The target is a lipoate--protein ligase from Thermococci, or possibly one domain of it. The site is a largely acidic helical surface and an adjoining loop, and the binder is a nanobody.

Target sequence: MKHHVGEHKAKKGLIRIEFDERDGRAENVRITGDFFIHPEETVHELESRLEGHKLEELEGIIDEFFAMRLDVEMPYINVEDFKIALKKALEG

Starting nanobody: EVQLVESGGGVVQPGGSLRLSCAASGFTFSITSMAWYRQAAGIERELIASIDIDGYISYVDSVKGRFTISRDNSENTMYLQMNSLRAEDTGLYYCARVRAGPSVEYYWGQGTLVTVSS

Predicted structure:
């Protein structure tokens, strides 16, 4: 089981994504950092959506998640900032 | 094969109502993200209402309070109840299945036309 960690300093925020890899799938997904996002539960819901999926699917899941949620407010970060943090986690 | 068939479009006066249906087949309806898009002449399709895989519902501001998305998993059908229709709601309405993978995949129906005019 391999541990993955990626951090990305966005314009006005810091996004850290970490997870364990087992059999090519992400487990124990945690998204932390210092950023504004509302509704407040959005990050926990994204963590849950990523859980158990193949590593090559995670980027598309992030894209789909935010594309389908018209009420999420993130005035200082964007979807690409999460994807950059993910890419750094996958490279480590 | 994925099939999405929209129906329920038509001509209606401002302030009127329509109910759109999207009959789905070829995939597991209850565990997929579904959405309604609309396309006015000369404009890109816009997402207006969605139900994600977890059942979370959201709307674009211009339709909030007027449109209601729902689904009936026993009938493999998604609905869009459109009330208080306005001229700017005129357009071709598509249902879509949205699937995550290495990239997001979209599957479209043929569309149903809604015309709001007096």
């Amino acid at each position: 089981m391999k541990h993955h960690v990626g951090e990305h300093k966005a314009k006005k925020g810091l996004i850290r994504i970490e997870f364990d890899e087992r059999d090519g799938r992400a487990e124990n997904v945690r998204i932390t950092g210092d950023f504004f996002i509302h509704p407040e539960e959005t990050v926990h819901e994204l963590e849950s959506r990523l859980e158990g999926h193949k590593l090559e699917e995670l980027e598309g899941i992030i894209d789909e998640f935010f594309a389908m949620r018209l009420d999420v407010e993130m005035p200082y970060i964007n979807v690409e900032d999460f994807k950059i943090a993910l890419k750094k986690a996958l490279e480590g | 094969e994925v099939q999405l068939v929209e129906s329920g479009g038509g001509v209606v006066q401002p302030g009127g109502s329509l109910r759109l249906s999207c009959a789905a087949s070829g995939f597991t309806f209850s565990i997929t993200s579904m959405a309604w898009y609309r396309q006015a002449a000369g404009i890109e399709r816009e997402l207006i209402a969605s139900i994600d895989i977890d059942g979370y519902i959201s709307y674009v501001d211009s339709v909030k309070g007027r449109f209601t998305i729902s689904r009936d998993n026993s009938e493999n059908t998604m609905y869009l109840q459109m009330n208080s229709l306005r001229a700017e709601d005129t357009g071709l309405y598509y249902c879509a299945r949205v699937r995550a993978g290495p990239s997001v995949e979209y599957y479209w129906g043929q569309g149903t036309l809604v015309t709001v005019s007096s």

All structures and outcomes here come from computational prediction, not from measurement. Numbering is sequential along each chain and follows no antibody scheme. Each round makes a substitution in the incumbent, the best binder so far.

Round 1 tries S50->F in CDR2, where the serine lies against target M68 and hydrogen-bonds to its backbone. The substitution makes predicted binding far worse. No reliable pose emerges, probably because phenylalanine cannot supply the hydrogen bond and needs much more room.

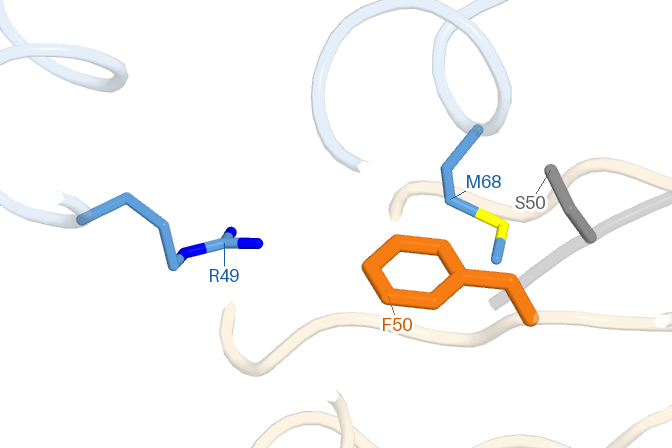
S50->F, with the old side chain in gray, the new one in orange, and target R49 and M68 in blue. Here and below, any dashes link polar atoms that lie close in one sampled model; a bond that most other predictions lack is treated as absent in the text.

Round 2 tests S33->E in CDR1. This serine hydrogen-bonds to target E64 and touches target M68. In the prediction, the variant underperforms the incumbent by a wide margin. Its placement is uncertain, but glutamate may be too long for the space, and it would bring a negative charge toward E64.

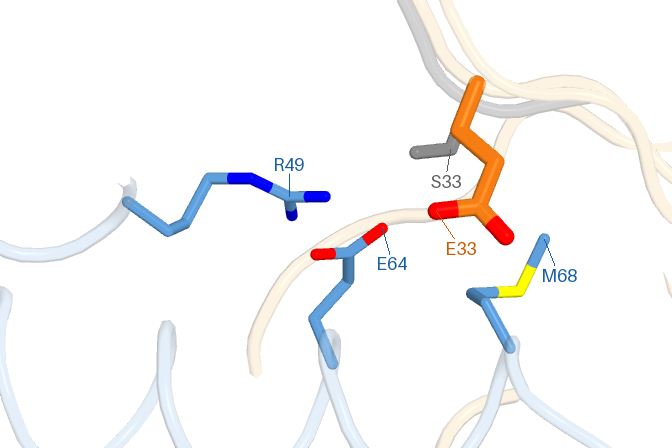
S33->E overlaid on the earlier pose, with target R49, E64 and M68.

Round 3 makes G101->K in CDR3, where the glycine only grazes target E56, E57, G60 and I61. The change sharply reduces predicted binding and leaves no dependable pose. Although the nearby acids might suit lysine, the loop may need glycine's flexibility or small size.

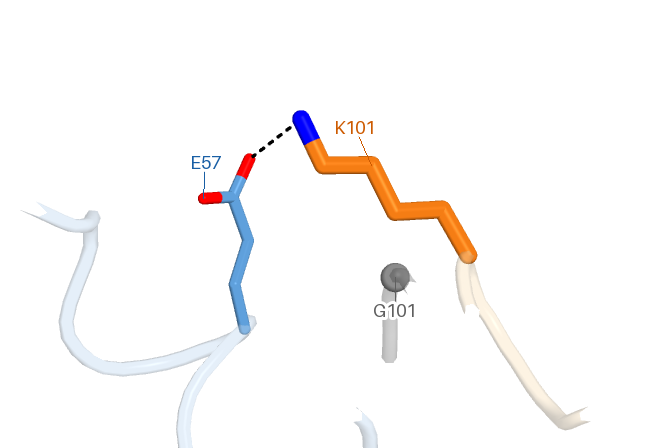
G101->K beside target E57.

Round 4, D54->Y, replaces a CDR2 aspartate that forms a salt bridge with target R49. The modelled interface is much less stable afterward. The new contacts cannot be trusted, but losing the charge pair is a likely cause.

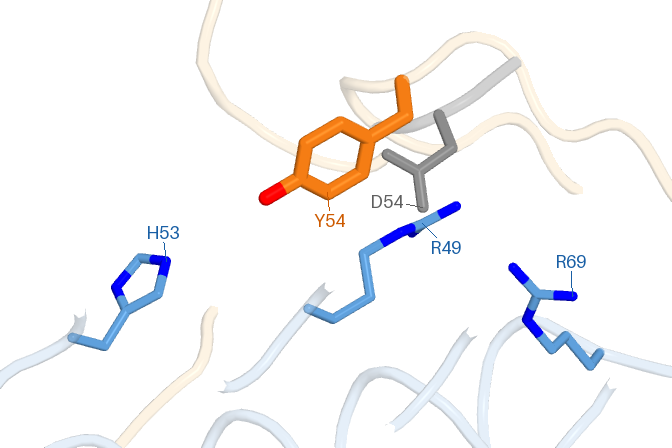
D54->Y with target R49, H53 and R69.

Round 5 tries A100->H in CDR3, where the alanine rests on target I61 and E64. The nanobody is predicted to bind far worse and finds no convincing position. A ring probably cannot fit where a methyl group meets the helix.

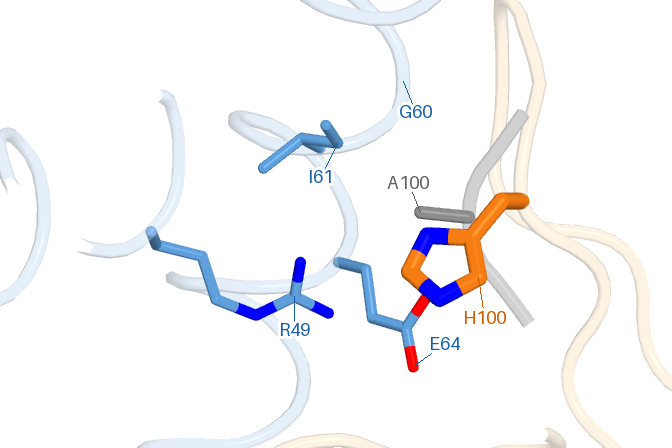
A100->H with target R49, G60, I61 and E64.

Round 6, S33->K, returns to the serine that contacts target E64 and M68. The computed result falls far below the incumbent, with no clear pose. Since both charges fare badly, the likelier problem is a long side chain displacing a short hydrogen-bonding one.

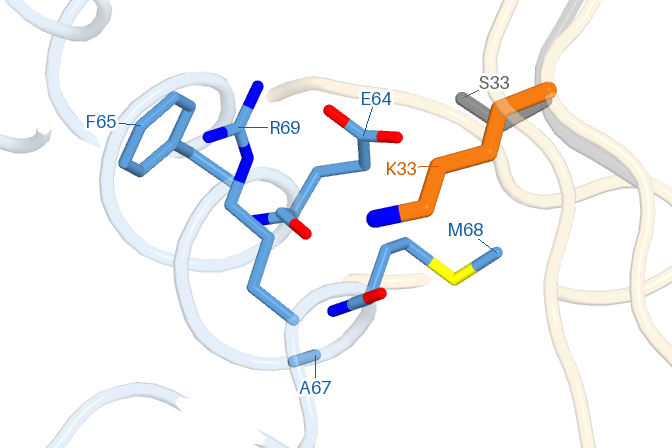
S33->K overlaid on the earlier pose, with target E64, F65, A67, M68 and R69.

Round 7 makes V98->H at a CDR3 valine that leans on target M68. This greatly reduces expected binding, and the complex is poorly defined. Histidine, larger and more polar, is presumably a poor partner for the greasy methionine.

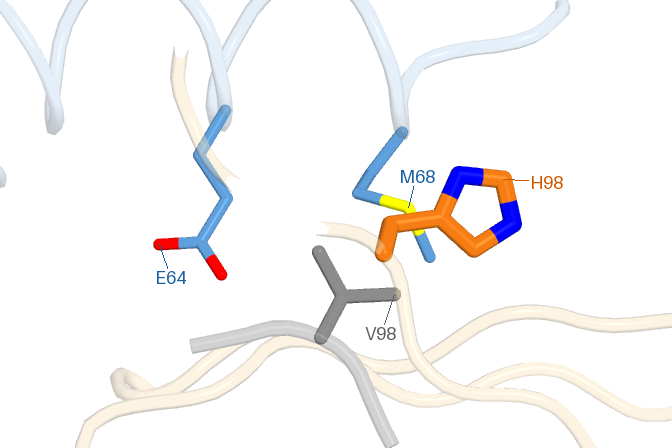
V98->H with target E64 and M68.

Round 8 tests Y56->K in CDR2. The tyrosine lies against target R69 and D71 and hydrogen-bonds to the latter. The predicted interface becomes far less stable, with no reliable arrangement. Lysine could in principle pair with D71, but it probably cannot replace the ring's broad contact with R69.

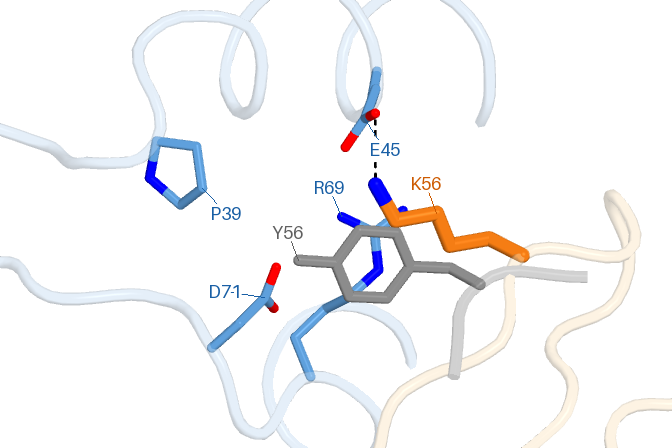
Y56->K with target P39, E45, R69 and D71.

Round 9 tries I53->E, at a CDR2 isoleucine that sits against target R49. The substitution makes modelled binding much worse. The pose is too uncertain to show a new salt bridge. Nonpolar contact may matter more here, or another acid may be unwelcome between binder D52 and D54.

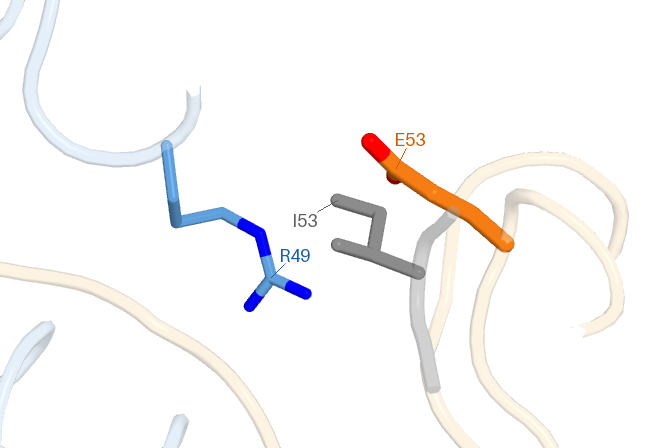
I53->E overlaid on the earlier pose, with target R49.

Round 10 makes Y106->H in CDR3, where the tyrosine just brushes target A67. The variant trails the incumbent badly in the prediction and cannot be placed with confidence. So slight a contact does not explain the loss.

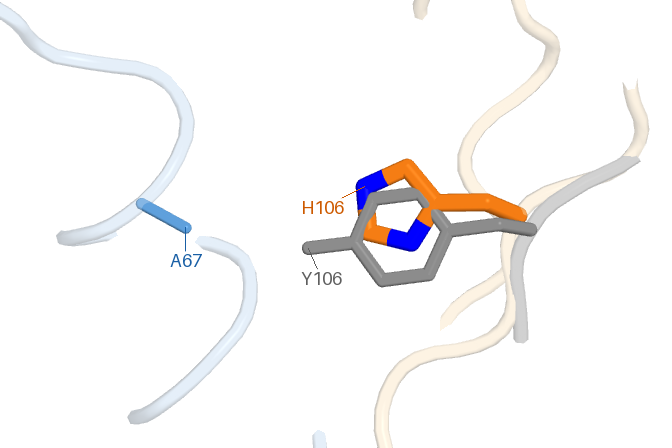
Y106->H overlaid on the earlier pose, with target A67.

Round 11 tests S103->T, at a CDR3 serine with no consistent target contact. The change improves predicted binding, and this variant becomes the incumbent. Threonine makes no lasting contact either, so any benefit is presumably indirect, perhaps from its branched side chain steadying the loop.

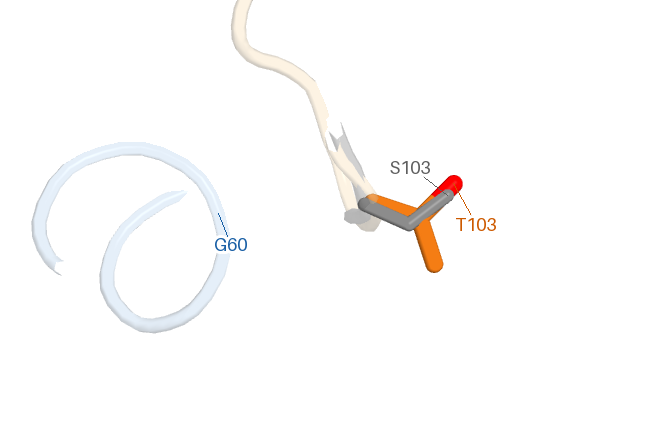
S103->T with target G60.

Round 12, D52->E, alters a CDR2 aspartate that forms salt bridges with target R49 and R69. The computed interface is far less stable, and no trustworthy pose remains. The charge is unchanged, which suggests that the extra methylene upsets the fit to the two arginines.

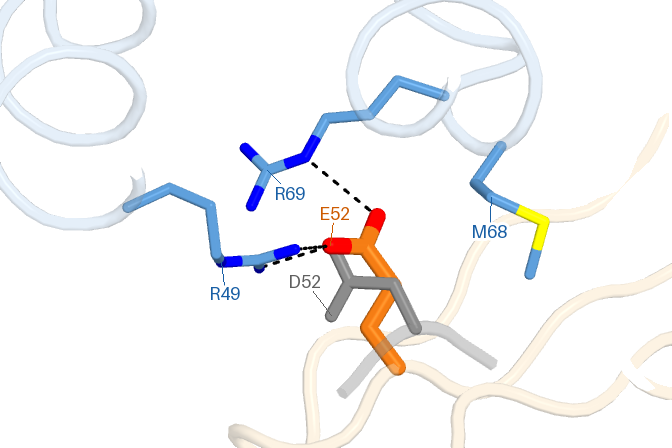
D52->E with target R49, M68 and R69.

Round 13 tries F29->Y in CDR1, where the phenylalanine has no persistent contact with the target. The nanobody is predicted to bind far better, and the substitution joins S103->T in the incumbent. Tyrosine also lacks a regular partner on the target, so contacts do not explain the gain. An effect on the shape of CDR1 is one possibility.

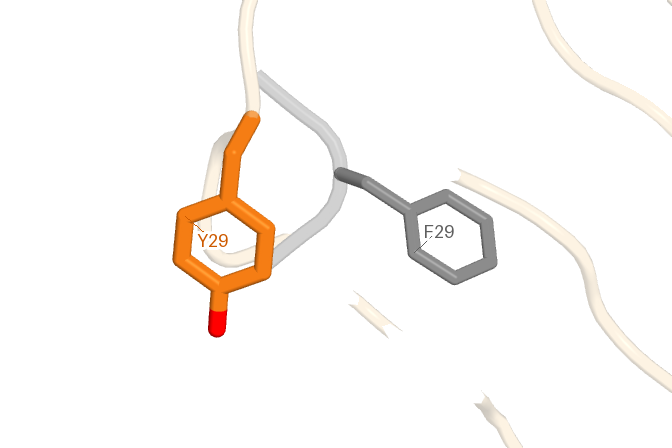
F29->Y with the old binder overlaid on the new pose and no target residue near enough to draw.

Round 14 makes Y56->A at the tyrosine that contacts target R69 and D71. The modelled variant greatly underperforms the incumbent and has no well-defined pose. A methyl group likely replaces neither the ring's packing nor its hydrogen bond.

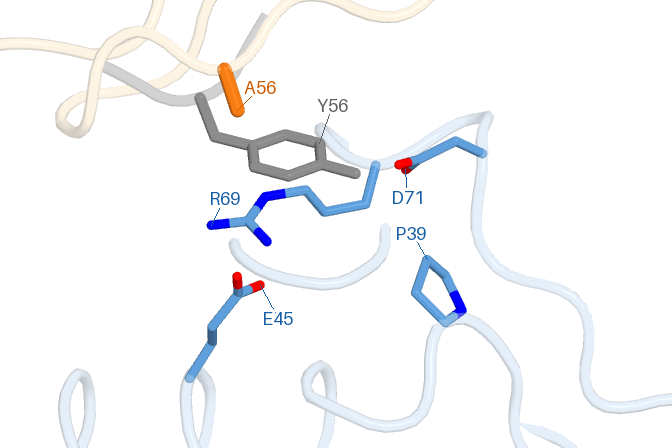
Y56->A with target P39, E45, R69 and D71.

Round 15 tests Y56->R, again replacing the ring that lies against target R69 and D71. The effect is to reduce predicted binding. Arginine forms salt bridges with target E45 and D71 and touches target R69, bringing like charges close. Binder S58 gains contact with target D71, while binder D52 loses its bridge to target R49. The repulsion and the lost bridge may outweigh the new pairs.

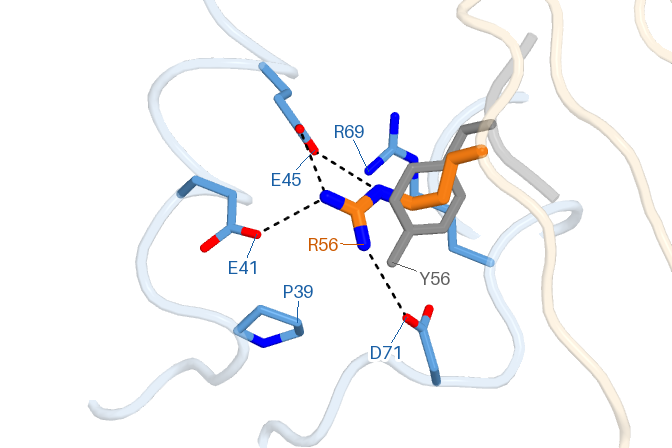
Y56->R with target P39, E41, E45, R69 and D71.

Round 16 tries A100->G at the alanine resting on target I61 and E64. The interface is predicted to be less stable. Glycine only skims target G60, I61 and E64, suggesting that the methyl group provides useful packing.

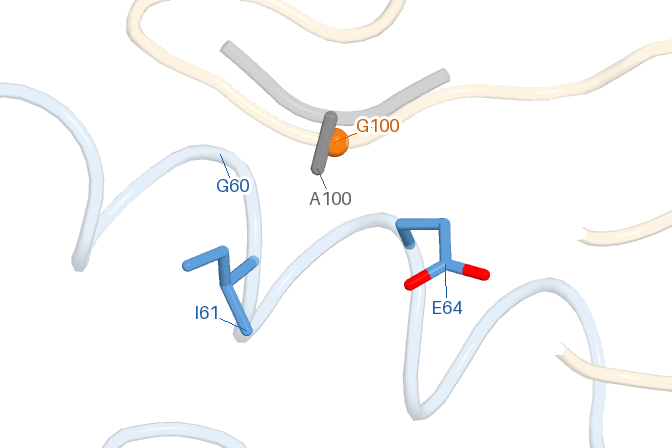
A100->G with target G60, I61 and E64.

The best design overall carries F29->Y/S103->T. It is predicted to bind far better than the start, through the same contacts, and confidence in its modelled interface is moderate.

Final nanobody: EVQLVESGGGVVQPGGSLRLSCAASGFTYSITSMAWYRQAAGIERELIASIDIDGYISYVDSVKGRFTISRDNSENTMYLQMNSLRAEDTGLYYCARVRAGPTVEYYWGQGTLVTVSS

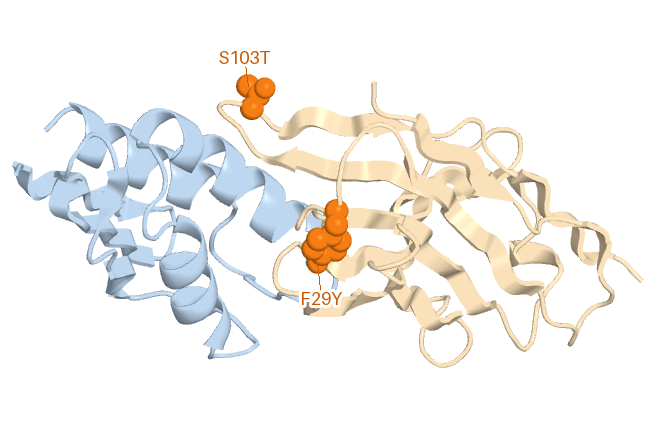
The final complex, with the target in pale blue, the binder in pale orange, and the side chains from F29->Y/S103->T as orange spheres.

For this target, the predictions favor a binder that meets the site's arginines with aspartates: binder D52 pairs with target R49 and R69, and binder D54 with target R49. Alongside them, they favor nonpolar binder I53 against target R49 and an aromatic hydrogen-bond donor, binder Y56, against target R69 and D71. Target M68 is best surrounded by compact side chains, namely binder S33, S50 and V98, and target I61 and E64 by a methyl-sized one at binder position 100. Binder L47, S58 and V104 also contribute contacts but are untested.

The predictions disfavor adding bulk at the small contact residues, lengthening binder D52, and introducing a charge merely because an opposite one lies nearby. They also favor keeping binder G101 and Y106, light as their contacts are. The computed gains come from conservative changes outside the direct contacts, with tyrosine at binder position 29 and threonine at 103.